# Fitting a minibinder to a gamma-glutamylcyclotransferase

How does a small helical protein hold on to a surface that is partly oily and partly charged? The site here, on a glutathione-specific gamma-glutamylcyclotransferase from Rhodospirillales, is made mostly of strands, with nonpolar side chains and backbone groups lying among positively charged arginines. A 63-residue binder has to accommodate them all.

Target sequence: MKDEQEISVSRQGLERGDLHRMIAQSGWGHLLLDERQLAQSLASVRPPDDACWVFAYGSLLWNPLFDPVERRDARLAGYHRRFCFWIHAGRASPGHPGLMMGLMPGGTCRGQVLRIAPDRAAEELSLLWRREMVTGAYAPRLLPVATPQGVVRAVTFVANSRHPTFAGALAPERVAAAVAAAEGPLGRNSDYLWRTVDALRRLGIPDQGLERVARHLG

Starting binder: MSEKDKIKEYNKRALEVVEYFDRLGPDDPPDEEFMEALTRLLERATPEDIEKMLELLKKRFDK

Predicted structure:
């Protein structure tokens, strides 16, 4: 195998519960949602299987963990992308917390909508919730997202500003300092930033806020 | 009006909503009451909700 370092959540690791275990061991295990809570959250916003779209604005752009049957360039009104949550596991550790992106109110966000195959919707949504809602940091929504082919309603993970790890709107230099220092079993926090920045650049939609953070890293 | 025409009009109106939020910008969101109303409409996003969102945005920004 070529030297590709494991630098992200893997499907196998997620299925084994690796992320759940990392958080349990971080001292933040009291935030973990159980299987009933995950199922109830998913049920509250579950899209039709034949129109199962997910809005990708962060790691889902480069590591969705499924093969989308369709991708579209997408614009979400009312929310913008930011590093707005502290993390203490995954690409960080309890002694050196890192940051995770979310969608905060205001502005717009460019990304992609990814369509899940109808016959895989139940499985892929369940796995997506295990990944995104592991501590309940997001408030999942089914929101209209504009694409060149028209509006689709997409599962969208916006920030829950009442979550204990919510960081709010940190200055770019403070984000950069935290992201540069944080590392954990899933790799460096800075790799998460760079892979997201690179994905957005390749799509022709660089994010000014993330570019500002990246400039502070050099 | 045909079904195709209705979908085309909805898509046009949704893009107008995006444009208003682009002008708003990320760092100065509307006050809490305004955002709460828009959030409720975004979660539903029926054709009627899109028209209501445009009315709220026009009232806020086109004065």
């Amino acid at each position: 195998m070529k030297d590709e370092q494991e630098i992200s959540v893997s499907r196998q690791g997620l299925e084994r519960g690796d992320l759940h275990r990392m958080i349990a061991q971080s001292g933040w295990g009291h935030l973990l949602l159980d299987e009933r809570q995950l199922a109830q959250s998913l049920a509250s916003v579950r899209p039709p299987d034949d129109a199962c779209w997910v809005f990708a604005y962060g790691s889902l752009l480069w590591n969705p963990l499924f093969d989308p049957v369709e991708r579209r360039d997408a614009r979400l009104a009312g929310y913008h992308r930011r590093f707005c949550f502290w993390i203490h596991a995954g690409r960080a550790s309890p002694g050196h917390p890192g940051l995770m992106m979310g969608l905060m109110p205001g502005g717009t966000c460019r990304g992609q909508v990814l369509r899940i195959a109808p016959d895989r919707a139940a499985e892929e949504l369940s796995l997506l919730w295990r990944r995104e809602m592991v501590t309940g940091a997001y408030a999942p929504r089914l929101l209209p997202v504009a694409t060149p082919q028209g509006v689709v309603r997409a599962v969208t993970f916006v920030a829950n500003s009442r979550h204990p790890t919510f960081a709010g709107a940190l200055a770019p230099e403070r984000v950069a300092a935290a992201v540069a220092a944080a590392e954990g079993p899933l790799g460096r926090n800075s790799d998460y930033l760079w892979r997201t920045v690179d994905a957005l650049r390749r799509l022709g939609i660089p994010d000014q806020g993330l570019e500002r953070v990246a400039r502070h890293l050099g | 009006m045909s079904e195709k025409d209705k979908i085309k009009e909805y898509n046009k109106r949704a893009l107008e909503v995006v444009e208003y939020f682009d002008r708003l910008g990320p760092d100065d969101p509307p006050d809490e009451e305004f955002m709460e109303a828009l959030t409720r409409l975004l979660e539903r996003a029926t054709p009627e909700d899109i028209e209501k969102m445009l009315e709220l945005l026009k009232k806020r920004f086109d004065k």

Every structure and binding outcome here is a computational prediction, with nothing measured. Each candidate is built on the running best and compared with it, beginning with the starting binder. Swaps are always in the binder.

1. Gain, loss or no change from D to W at position 22? Prediction: a large loss. In the binder's first helix, D22 forms a salt bridge with target R75 and a hydrogen bond with target T108. With W there, the complex cannot be modelled reliably. A bulky, neutral ring is probably a poor substitute for a small acid in this polar spot, and D22 stays.

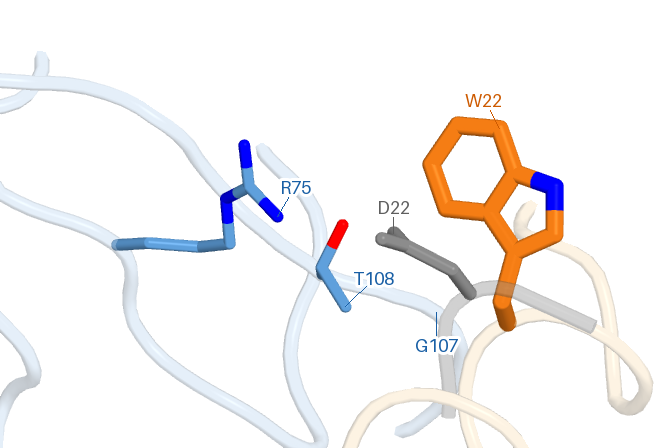
D to W at position 22 beside target R75, G107 and T108, with the old side chain gray, the new one orange and target residues blue. Here and below, any dashes link polar atoms that lie close in one sampled model; the discussion ignores those that don't recur across predictions.

2. Does D to Q at position 22 make the binder less effective? Prediction: yes, far less effective. Q is much smaller than W and can form hydrogen bonds, yet the binder again finds no dependable placement. Both replacements lack a negative charge to pair with target R75, which may be their shared problem. The swap is dropped.

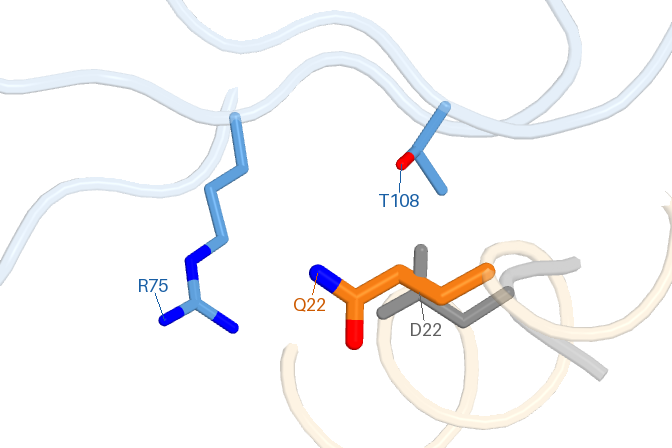
D to Q at position 22, with target R75 and T108.

3. Is T to E at position 39 an improvement? Prediction: no, a regression. T39, in the binder's second helix, only grazes target Y79. E39 hydrogen-bonds to Y79, rests against it and target L143, and forms a salt bridge with target R141. These contacts look attractive and do not explain the loss. The running best keeps T39.

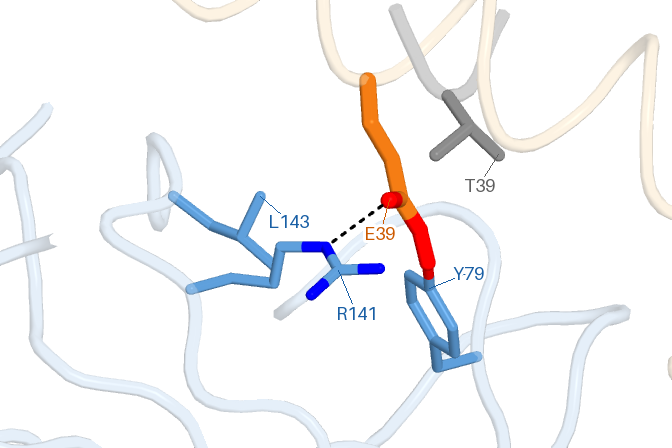
T to E at position 39, with target Y79, R141 and L143.

4. Is binding enhanced by A to S at position 14 together with E to K at position 43? Prediction: no, greatly diminished. Binder A14 lies at the edge of target V151, while binder E43 pairs with target R141. After the swaps, no trustworthy complex emerges. Placing a positive K near an arginine is a plausible cause, but S14 also brings polarity to a nonpolar spot, and the effects cannot be separated. Neither is kept.

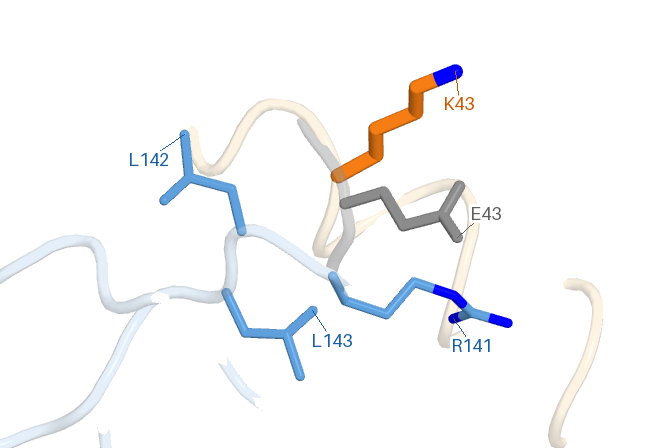
E to K at position 43, with target R141, L142 and L143.

5. Where does D to E at position 22 belong: stronger binder, weaker binder or no change? Prediction: essentially no change. The longer acid keeps the salt bridge with target R75 and still touches target T108, though that hydrogen bond goes. Set beside W and Q, this suggests that charge matters more here than exact length. With nothing gained, D22 remains.

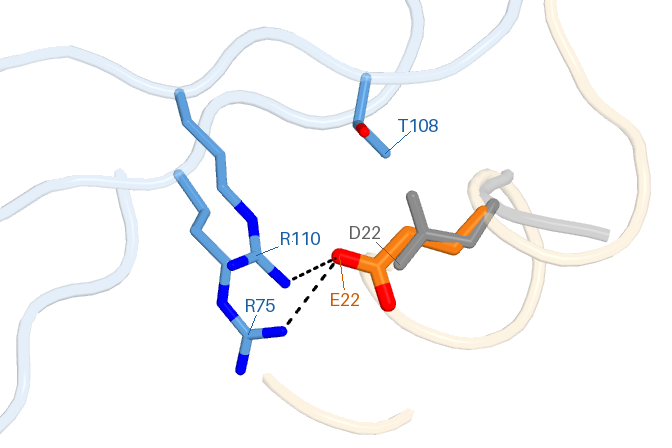
D to E at position 22, with target R75, T108 and R110.

6. Can I make D to A at position 27 without giving up binding? Prediction: no, binding likely drops. This position sits in the loop between the binder's first and second helices, and neither side chain holds a lasting contact with the target. The acid might shape the loop or attract the target's arginines from a distance, but the contacts offer no answer. The swap is set aside.

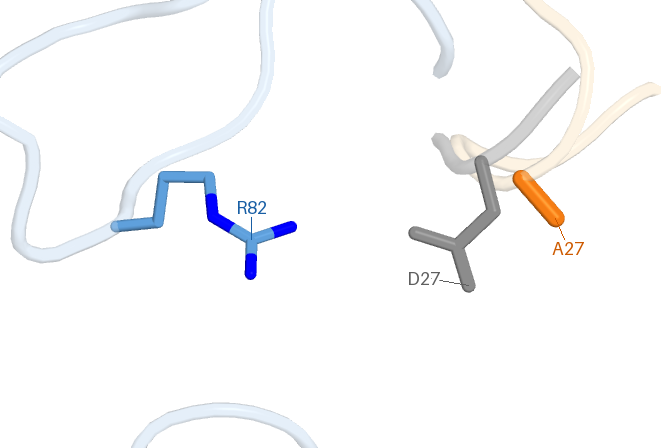
D to A at position 27, with target R82.

7. Gain, loss or no change from Y to A at position 10? Prediction: a loss. Y10, in the binder's first helix, leans on target V151, while A10 makes no persistent contact. The ring probably supplies nonpolar cover that a methyl group is too short to provide. Y10 stays.

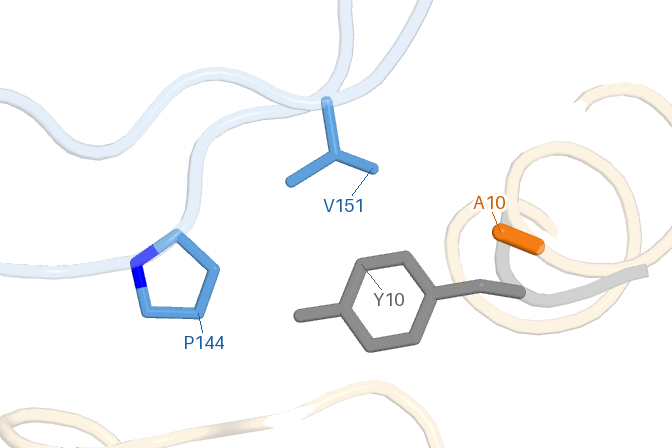
Y to A at position 10, with target P144 and V151.

8. Does F to Q at position 21 make the binder less effective? Prediction: yes, far less effective. F21 extends from the first helix to lie against target A77 and G78, and the Q variant yields no convincing bound arrangement. Such small residues leave a shallow surface that likely suits a flat, oily ring better than a flexible amide. F21 is retained.

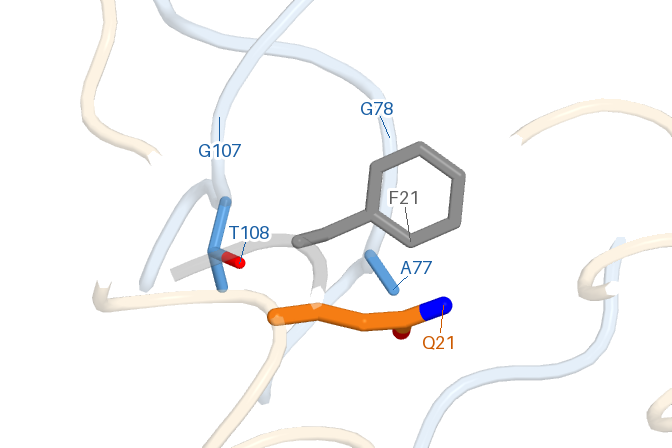
F to Q at position 21, with target A77, G78, G107 and T108.

9. Is A to Y at position 14, together with D to E at position 27, an improvement? Prediction: yes, an improvement. Where A14 only brushes target V151, Y14 spreads across target A77, P144, V145, A146 and V151, and hydrogen-bonds to the backbones of A77 and P144. Binder N11 also settles against V151. E27, like D27, has no stable target contact. Tyrosine's mix of ring and hydroxyl is the more visible explanation, though neither swap is tested alone. Both enter the running best.

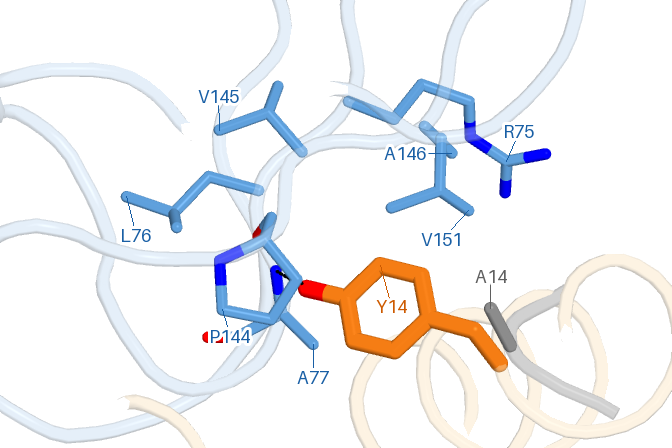
A to Y at position 14, with target residues including A77, P144, V145, A146 and V151.

10. Is binding enhanced by V to D at position 18? Prediction: no, diminished. V18, in the first helix, nestles against target R75 and A77. D18 still touches A77 and forms a salt bridge with R75, and binder Y10 reaches target P144. However, binder N11 loses contact with target G150, and binder D22 no longer rests on target T108. The new ion pair may not repay the cost of drawing a charge out of water. V18 stays.

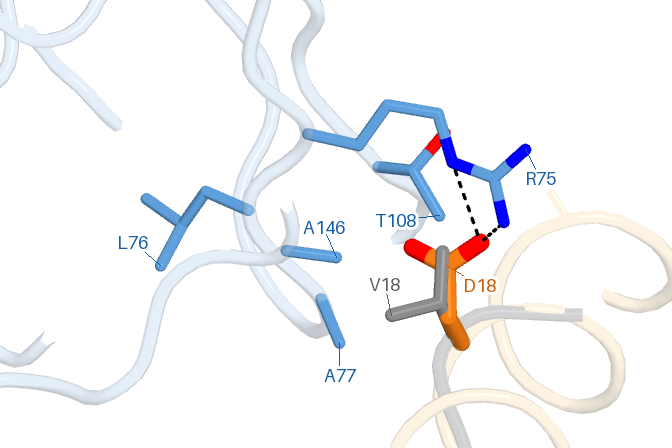
V to D at position 18, with target R75, L76, A77, T108 and A146.

11. Where does A to G at position 45 belong: stronger binder, weaker binder or no change? Prediction: stronger binder. In the loop after the binder's second helix, both residues just skim target R153, so the contacts do not account for the gain. Glycine may let the backbone turn more comfortably. G45 joins the running best.

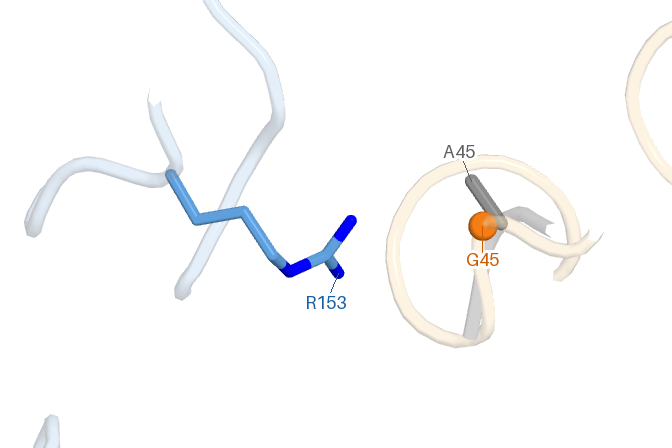
A to G at position 45, with target R153.

12. Can I make T to E at position 39 in this running best without giving up binding? Prediction: yes, binding should hold about steady. T39 now hydrogen-bonds to target Y79 and touches target R141. E39 keeps that bond and lies against Y79, but leaves R141. Binder R44 gains a backbone hydrogen bond to target R153, while binder Y14 loses its bond to target A77, and binder P29 and M35 slip off target P105 and Y79, respectively. The swap that hurt in candidate 3 is neutral here, so its effect appears to depend on context. T39 stays.

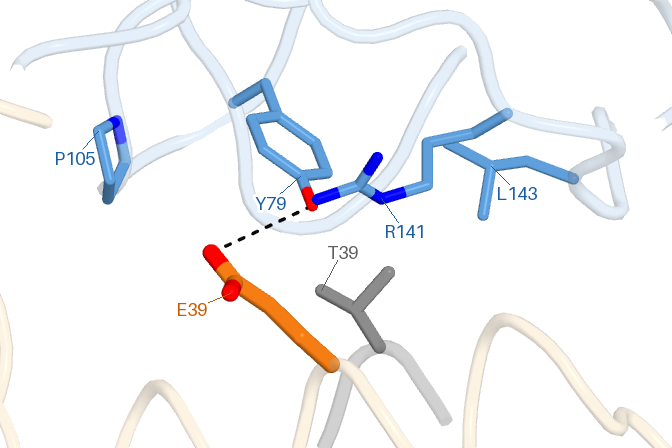
T to E at position 39, with target Y79, P105, R141 and L143.

13. Gain, loss or no change from E to S at position 43? Prediction: a loss. From the second helix, E43 lies along target R141 and forms a salt bridge with it. S43 preserves only the backbone hydrogen bond to target R153, and binder T39 loses its hold on target Y79 and R141. A long acid seems to secure this region, which also fits the result with K in candidate 4. E43 is kept.

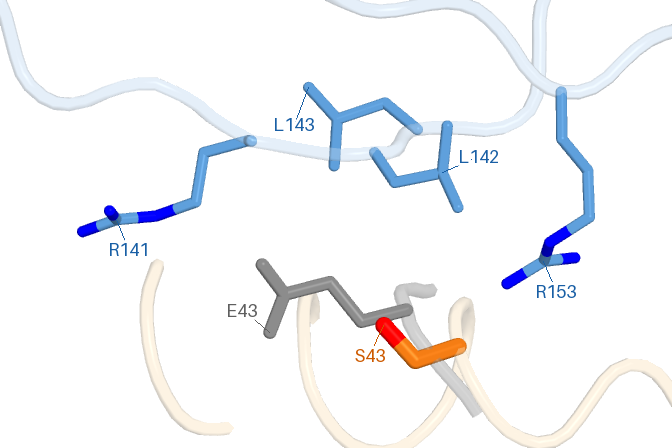
E to S at position 43, with target R141, L142, L143 and R153.

14. Does D to E at position 28 make the binder less effective? Prediction: no, more effective. Neither acid at this loop position stays in touch with the target, and binder Y14 even loses its hydrogen bond to the backbone of target A77. The contacts leave the gain unexplained, though a change in loop shape is possible. E28 goes into the running best.

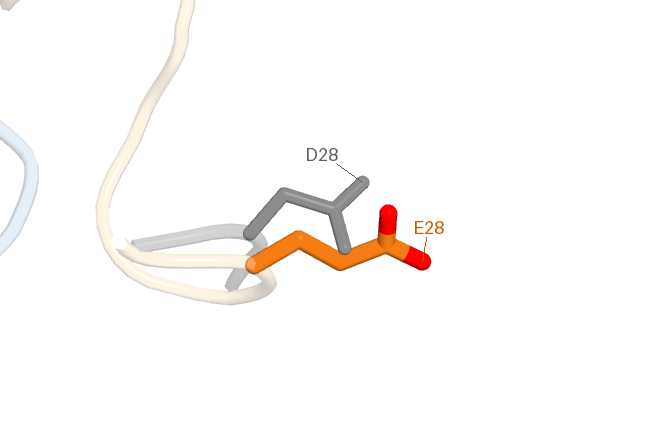
D to E at position 28, with no target residue near enough to be drawn.

15. Is M to F at position 35, together with G to D at position 45, an improvement? Prediction: no, a large regression. F35, in the second helix, meets the same target residues as M35: G78, Y79 and P105. D45, like G45, only grazes target R153. Elsewhere, binder G25 loses its backbone hydrogen bond to target G107, binder P29 leaves target P105, and binder E32 loses its salt bridge with target R162. The rigid ring might push the loop away, or losing glycine might strain the backbone. Neither swap can be singled out, and both are dropped.

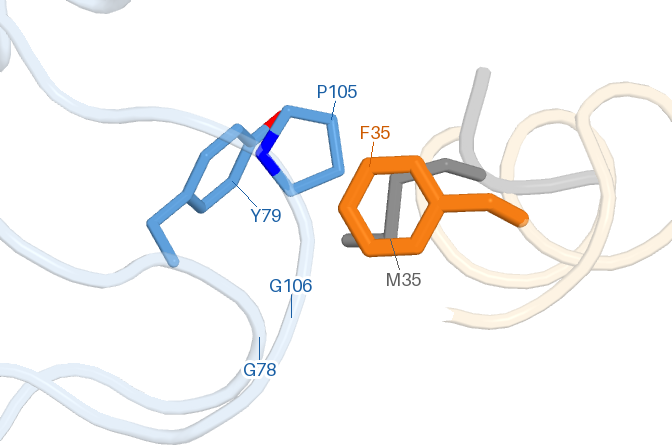
M to F at position 35, with target G78, Y79, P105 and G106.

The best design overall is candidate 14, which carries Y14, E27, E28 and G45. It is predicted to bind far better than the starting binder, with a confidently modelled interface.

Final binder: MSEKDKIKEYNKRYLEVVEYFDRLGPEEPPDEEFMEALTRLLERGTPEDIEKMLELLKKRFDK

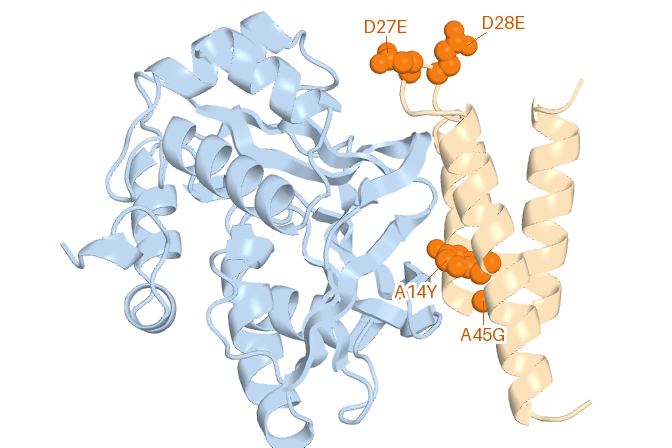
The final complex, with the target pale blue, the binder pale orange and side chains that differ from the start as orange spheres.

So what does this target want? Along the binder's first helix, the predictions favor aromatic and nonpolar cover: Y10 on target V151, V18 beside target R75 and A77, and F21 over target A77 and G78. Y14 fills the patch from target P144 to A146, although its gain comes jointly with E27.

They also favor acids in particular places. Position 22 takes D or E near target R75, though the final model retains D22's hydrogen bond to target T108 without that salt bridge. Binder E43 pairs with target R141. In the final model, binder E36 also pairs with R141 and binder E32 with target R162, while binder M35 and T39 hold target Y79. In the loops, the predictions favor an acid at 27, E at 28 and G at 45, despite little or no direct contact.

The predictions argue against neutral replacements at 22, trimming 10, 27 or 43, a polar amide at 21, and combining S14 with K43 or F35 with D45. They also discourage adding an acid simply because an arginine is within reach: at both 18 and 39, a new salt bridge comes with weaker predicted binding.